Mutations of a minibinder against a bacterial DUF493 domain-containing protein

Target, a bacterial DUF493 domain-containing protein: MIIDTNSFNLNWNKSNFLKRINSVHKFPCNYMFKFIVPISEKDKLLKFFKNDDYKLKESSSKNFISITLSKMMKNANEIIYIYEKTSKIKNIILL

Starting minibinder, 64 residues: MKAKEFRRILEQMDESELKALRKQLEQNGASFADIAFVDVAIAAYQGKSEEANDIFELLDELMQ

The predicted pose of the binder on its target:
Amino acid sequence: MIIDTNSFNLNWNKSNFLKRINSVHKFPCNYMFKFIVPISEKDKLLKFFKNDDYKLKESSSKNFISITLSKMMKNANEIIYIYEKTSKIKNIILL
Amino acid sequence: MKAKEFRRILEQMDESELKALRKQLEQNGASFADIAFVDVAIAAYQGKSEEANDIFELLDELMQ
């Protein structure tokens, strides 16, 4: 059974997210993206990052996998764009 | 705060406390990681302990 998380709602969390990201980061910067997905969704996520170097780790049961990567981001909106696109992947956990 | 310490705090909370914390974190624009820990803790409380523990394993490593 897969846990249904609602870790991202762009419509009403976006301004608070931008405020926090801009207060912590000075752009351009390397931003560390971290995701967890069911193993069945691994390829969908990796396809988005096909030109990136990423680190993978499977859970002990092999039902979930974590993905970590650093990307150079020009501004907070580029980060939001990536979160918007990846949030559509079924049962993804954005971190 | 270290991820293991945060998880330990969440494990001391009941479901209603976790849901209230989840709403507070959303309103305050908390990190995705903080919200994910709370959501997984709620799922564990609701009887999805096997999946929750599996995800916590990855969270603990990623957010140490």

All structures and binding outcomes described here are computed, not measured.

The site combines the target's N-terminal residues, a strand surface bearing K34, I36, F64 and S66, a serine-rich loop from S59 to S61, and a hydrophobic patch around F17, Y83, L94 and L95. Helix 3 of the starting binder places F32 in that patch and A43 against target I3. Helix 4 lies across the strands and loop, where binder L58 touches target I36, K57, S59, F64, I65 and S66. Each round mutates the working design, the best binder so far, and is judged against it.

In round 1, consider L59G, which is predicted to worsen binding. The leucine, in helix 4, rests against target I36 and L95, which glycine hardly reaches. Lost hydrophobic contact is a likely cause, and glycine may also loosen the helix. The starting sequence remains the working design.

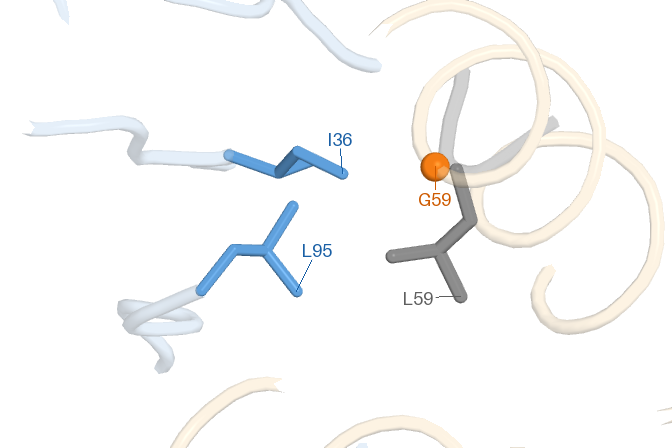
L59G beside target I36 and L95, with the old side chain in gray, the new one in orange and target residues in blue. These views use one predicted model apiece and draw its polar contacts as dashes; the text goes by what most predictions agree on, which may be fewer bonds.

If A43M is introduced in round 2, the predicted result is improved binding. The helix 3 alanine touches target I3, whereas methionine meets target I2, a contact that binder E51 gives up. A longer, flexible nonpolar side chain plausibly fits these isoleucines better. A43M is carried forward.

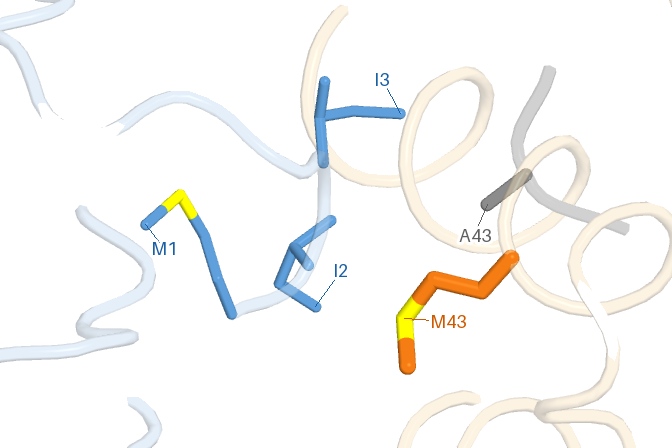
A43M beside target M1, I2 and I3.

Round 3 assesses D39Y/I55S/E61Y, and the computed verdict is a large loss. Beforehand, binder D39 touches target I2, binder I55 sits against target F64 and I93, and binder E61 forms a salt bridge with target K57. The variant cannot be placed reliably, so its contacts are unknown. Putting serine on a hydrophobic surface and removing a charge pair could both hurt, but the effects are not separable. The mutations are discarded.

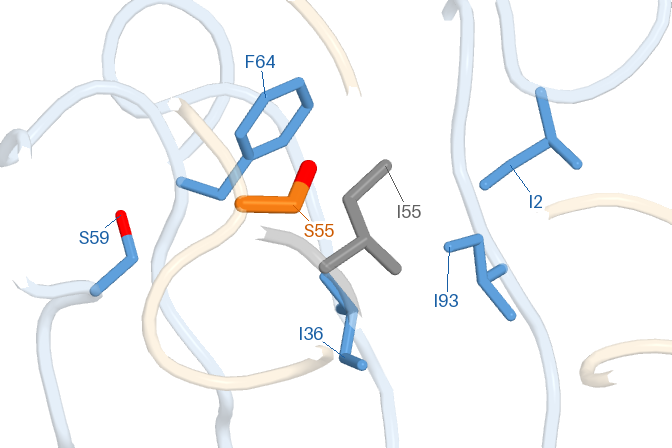
I55S, with the variant laid onto the earlier design's pose, near target I36, F64 and I93.

In round 4, the F32L/M43A/Y45K variant's modelled engagement with the target remains about steady. Within helix 3, leucine at 32 keeps target Y83, L94 and L95 but loses W12, alanine at 43 still reaches target I2, and neither residue at 45 makes a lasting contact. Undoing A43M has no evident cost in this combination, which cautions against treating methionine as essential. The working design is unchanged.

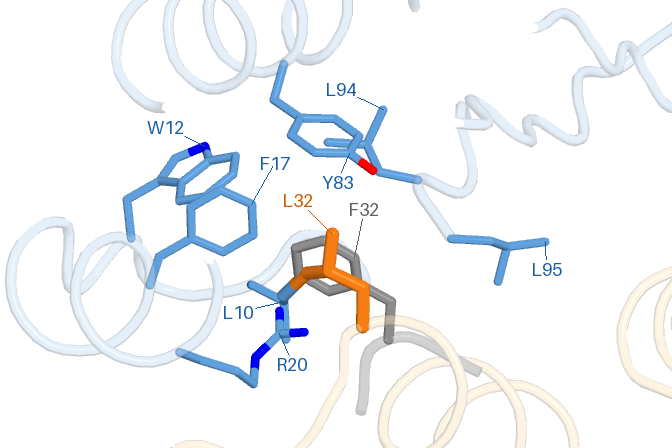
F32L among target W12, F17, Y83, L94 and L95.

Introduced into the binder in round 5, E26Q gives a predicted affinity that is essentially conserved. Glutamate and glutamine at this helix 2 position both lie against target N11, suggesting that the contact does not need a charge. E26 is kept.

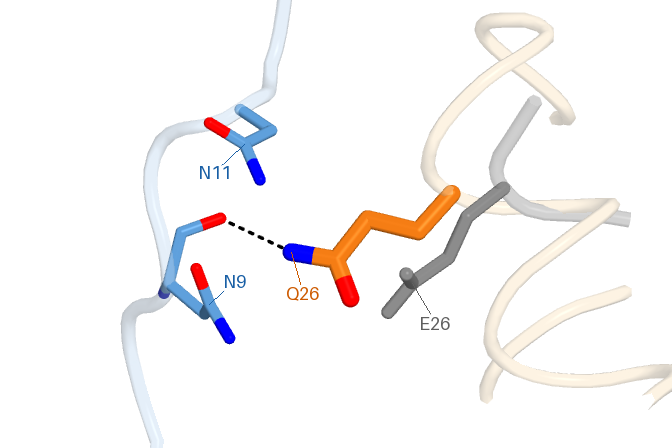
E26Q beside target N9 and N11.

In round 6, E51D is expected to be neutral for binding relative to the working design. The shorter acid in helix 4 still touches target F64, so the extra reach of glutamate appears to add little. The mutation is not adopted.

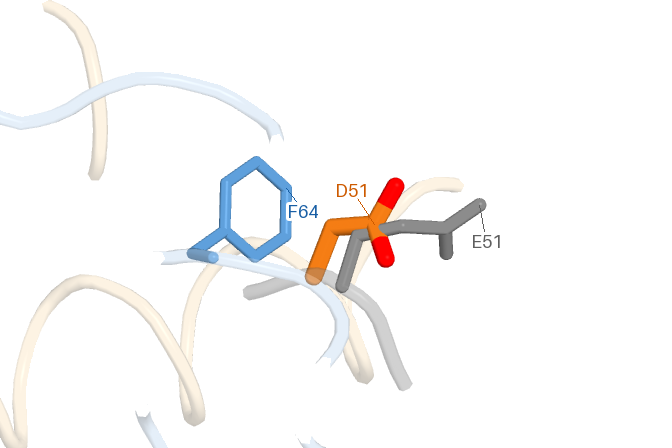
E51D beside target F64.

For round 7, consider N28E/D54E/M63Y, which is predicted to improve binding. In helix 4, D54 hydrogen-bonds to target S59 and S61. Glutamate keeps the S59 bond and the contact with target F64, rests against S61, and bonds to both the side chain and backbone of target N63. Near the binder's C terminus, tyrosine at 63 retains methionine's contact with target L95 and adds target K34. Binder position 28 goes from no lasting contact to grazing target N16.

Elsewhere, the backbone of binder Q27 gains hydrogen bonds to target N13 and N16, and binder A33 meets target L95. Longer reach at 54 and a broad ring at 63 could both help, but no mutation is isolated here. All three enter the working design.

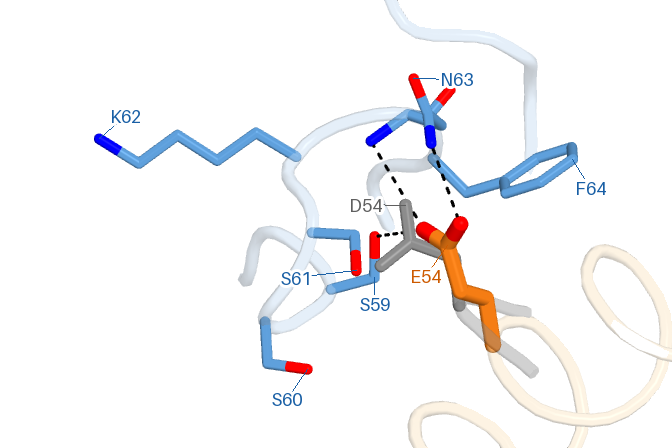
D54E beside target S59, S61, N63 and F64.

If F32L is introduced alone in round 8, the prediction is little change in binding. Leucine loses target W12 but keeps F17, Y83, L94 and L95, while contacts elsewhere are both gained and lost. A large aliphatic side chain can apparently stand in for the ring. F32 stays.

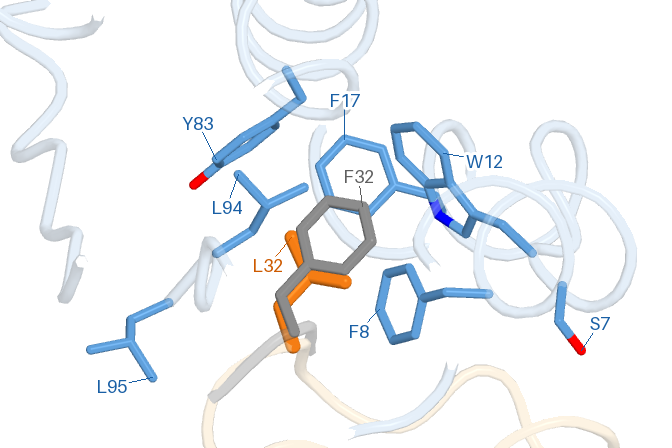
F32L among target F8, W12, F17, Y83, L94 and L95.

Round 9 assesses A33V/V40I/L62A, with a large loss as the computed verdict. In helix 3, position 33 touches target L95 either way, and position 40 loses only a faint contact with target I3. In helix 4, alanine at 62 keeps its contact and backbone hydrogen bond with target K34 but no longer covers target I36 and S66. Binder D39, M43 and Y63 also lose contacts. The uncovered strand surface is a plausible cause, although the other mutations may contribute. None is retained.

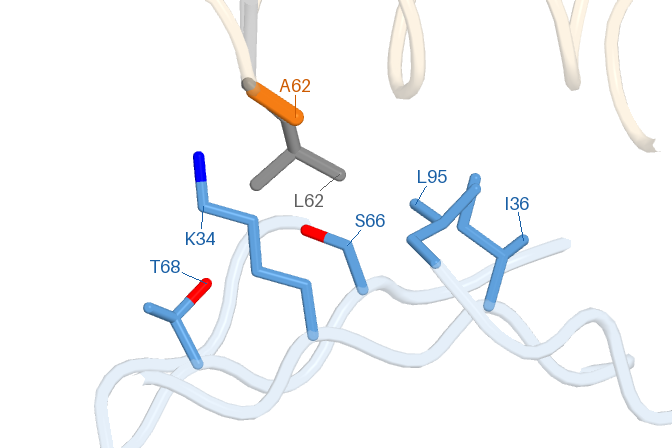
L62A beside target K34, I36 and S66.

In round 10, the A30G variant's engagement is predicted to hold steady. The backbone of this loop residue hydrogen-bonds to target W12 in place of R20. Since the interaction uses the main chain, the methyl group may be dispensable. The working design keeps A30.

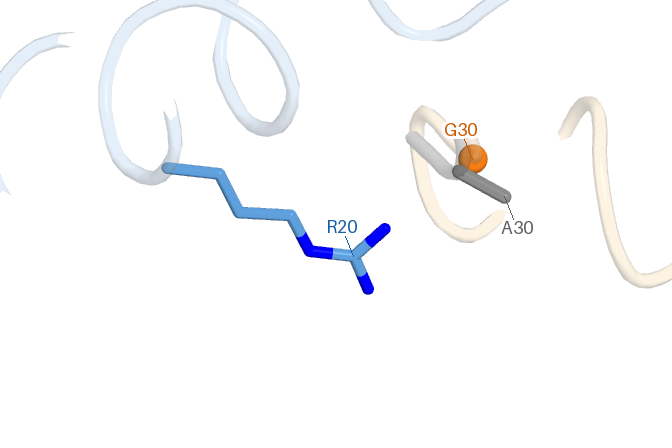
A30G beside target R20.

Introduced in round 11, E54Y gives a computed affinity that is compromised. The hydrogen bonds to target S59 and N63 disappear, and the binder shifts, with tyrosine lying against target M1, I3 and F64 and binder D39, V40 and M43 meeting target F8. The bulky ring may fit poorly beside the polar loop, and the new contacts evidently do not compensate. E54 stays.

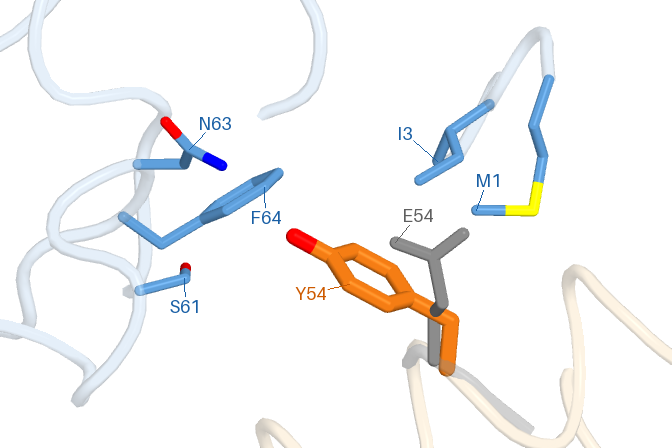
E54Y, with the old binder laid onto the new pose, near target M1, I3, N63 and F64.

In round 12, E54A is expected to be neutral for binding. Alanine also gives up the loop hydrogen bonds, keeping only the contact with target F64. Those bonds therefore seem to contribute little overall, and the tyrosine penalty more likely reflects bulk or the shifted pose. This also argues against crediting round 7 to those bonds. The mutation is not adopted.

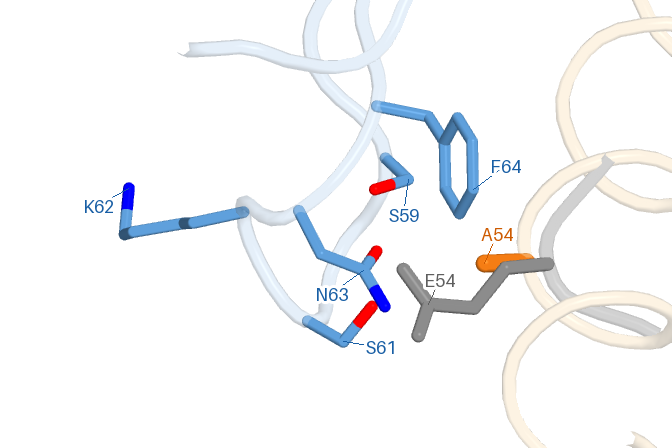
E54A beside target S59, S61, N63 and F64.

In round 13, consider F32L/A33V/L62A, which is predicted to worsen binding greatly. Position 32 loses target W12 and F17, while position 33 keeps target L95. Alanine at 62 still touches target K34 but loses its backbone hydrogen bond there, along with target I36 and S66. Because F32L alone is tolerated, suspicion falls on the pair shared with round 9. The variant is dropped.

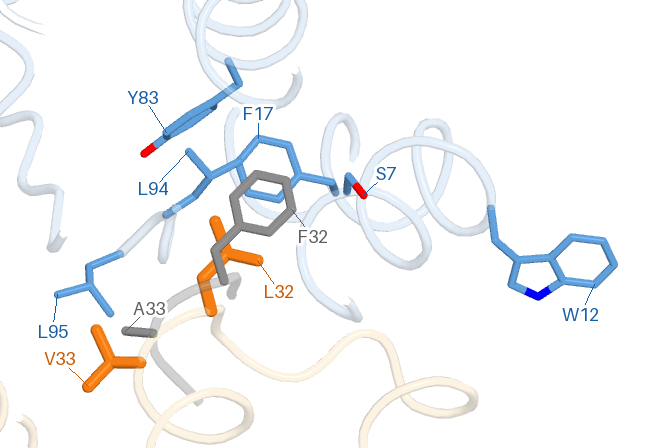
F32L/A33V among target W12, F17, Y83, L94 and L95.

If A33F/K48D/L62F is introduced in round 14, the predicted result is severe impairment. In the working design, A33 meets target L95, L62 covers the strands, and loop residue K48 hydrogen-bonds to the backbone of target M1 and I2. No dependable arrangement emerges for the variant, so new contacts cannot explain the result. The rings may crowd the interface, and aspartate cannot donate hydrogen bonds as lysine does. None is carried forward.

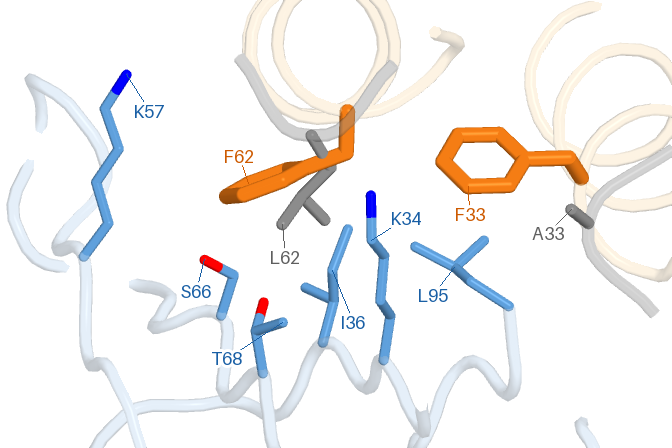
A33F/L62F near target K34, I36, S66 and L95.

Round 15 assesses F32V, and the computed verdict is a loss. Valine retains target W12, L94 and L95 but not F17 or Y83. The tolerated leucine keeps Y83 while losing W12, so reaching toward Y83 appears to matter more than aromaticity. Valine's lower helix propensity may add to the cost. F32 is kept.

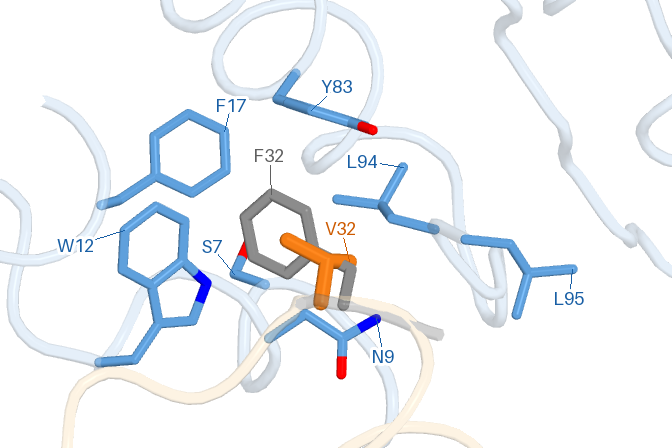
F32V among target W12, F17, Y83, L94 and L95.

In round 16, the I55A variant's modelled engagement fades sharply. Isoleucine in helix 4 fits against target F64 and I93, whereas alanine only skims target I36 and I93. Binder A33, D39 and M43 lose contacts too. This single mutation points to I55 as a hydrophobic anchor and makes I55S a plausible contributor in round 3. I55 stays.

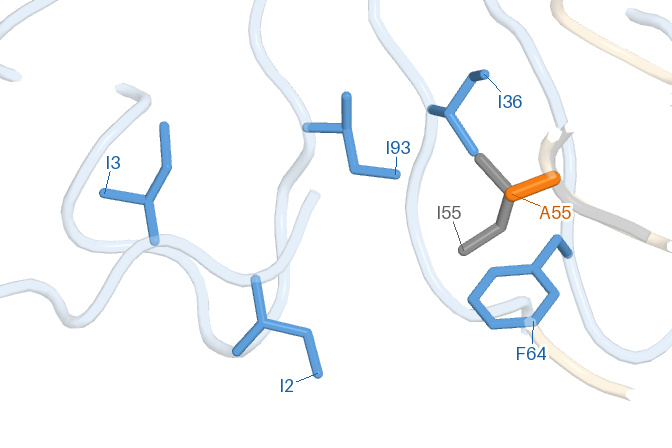
I55A beside target I36, F64 and I93.

Introduced in round 17, R22V/F32L/L62A gives a predicted affinity that is badly compromised. Position 22 in helix 2 loses a marginal contact with target D4, and position 32 loses target W12. Alanine at 62 loses target I36 and S66 and the backbone bond to target K34. A large loss now occurs without A33V, leaving L62A as the common factor and the likeliest cause, though it is not tested alone. The variant is discarded.

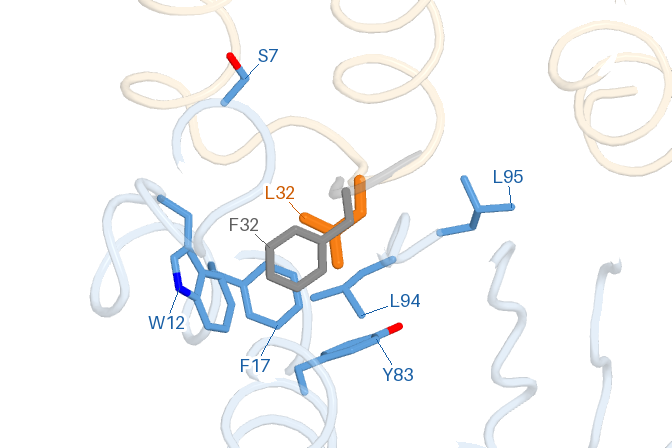
F32L among target S7, W12, F17, Y83, L94 and L95.

In round 18, Y63E is expected to be detrimental to binding. Tyrosine lies against target K34 and L95, and glutamate exchanges that packing for a salt bridge with K34. A charge pair at the end of the chain, probably exposed to water, seems worth less than the surface the ring covers. Y63 is retained.

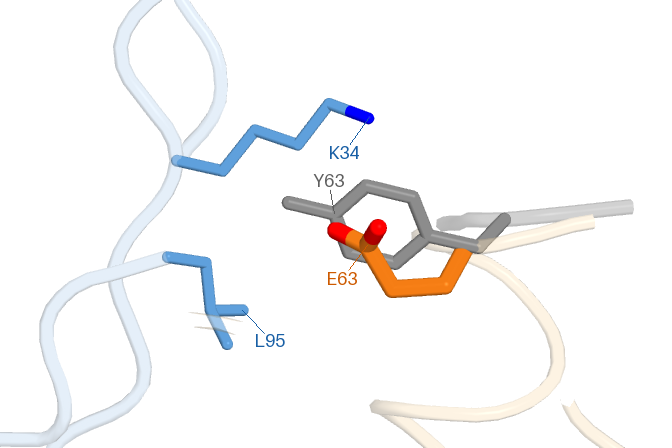
Y63E beside target K34 and L95.

The best design overall is the working design from round 7, which carries N28E/A43M/D54E/M63Y and is predicted to bind far better than the start, with a confidently modelled interface.

Final sequence: MKAKEFRRILEQMDESELKALRKQLEQEGASFADIAFVDVAIMAYQGKSEEANEIFELLDELYQ

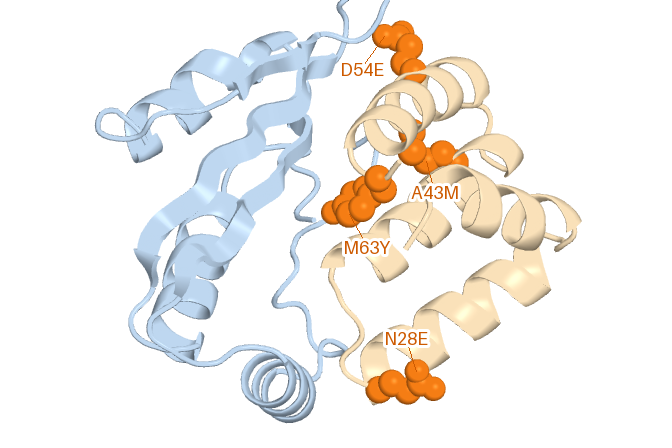
The whole final complex, with the target in pale blue, the binder in pale orange and the side chains that differ from the start as orange spheres.

Against this target, the predictions favor well-fitted hydrophobic side chains. On binder helix 4, they favor isoleucine at 55 against target F64 and I93, leucine at 59 against target I36 and L95 and, judging from combined mutations, leucine at 62 over target I36 and S66. Binder L58 makes broad contact alongside them but is untested. Position 32 suits phenylalanine or leucine, long enough to reach target Y83, and position 63 suits tyrosine over glutamate. Methionine at 43 is favored beside target I2 and I3, though its benefit may depend on context.

The polar positions are more forgiving in these models, with glutamine tolerated at binder 26, aspartate at 51 and alanine at 54. The predictions disfavor cutting the hydrophobic anchors down to small residues, placing a bulky tyrosine at 54, and trading the packing at 63 for a salt bridge.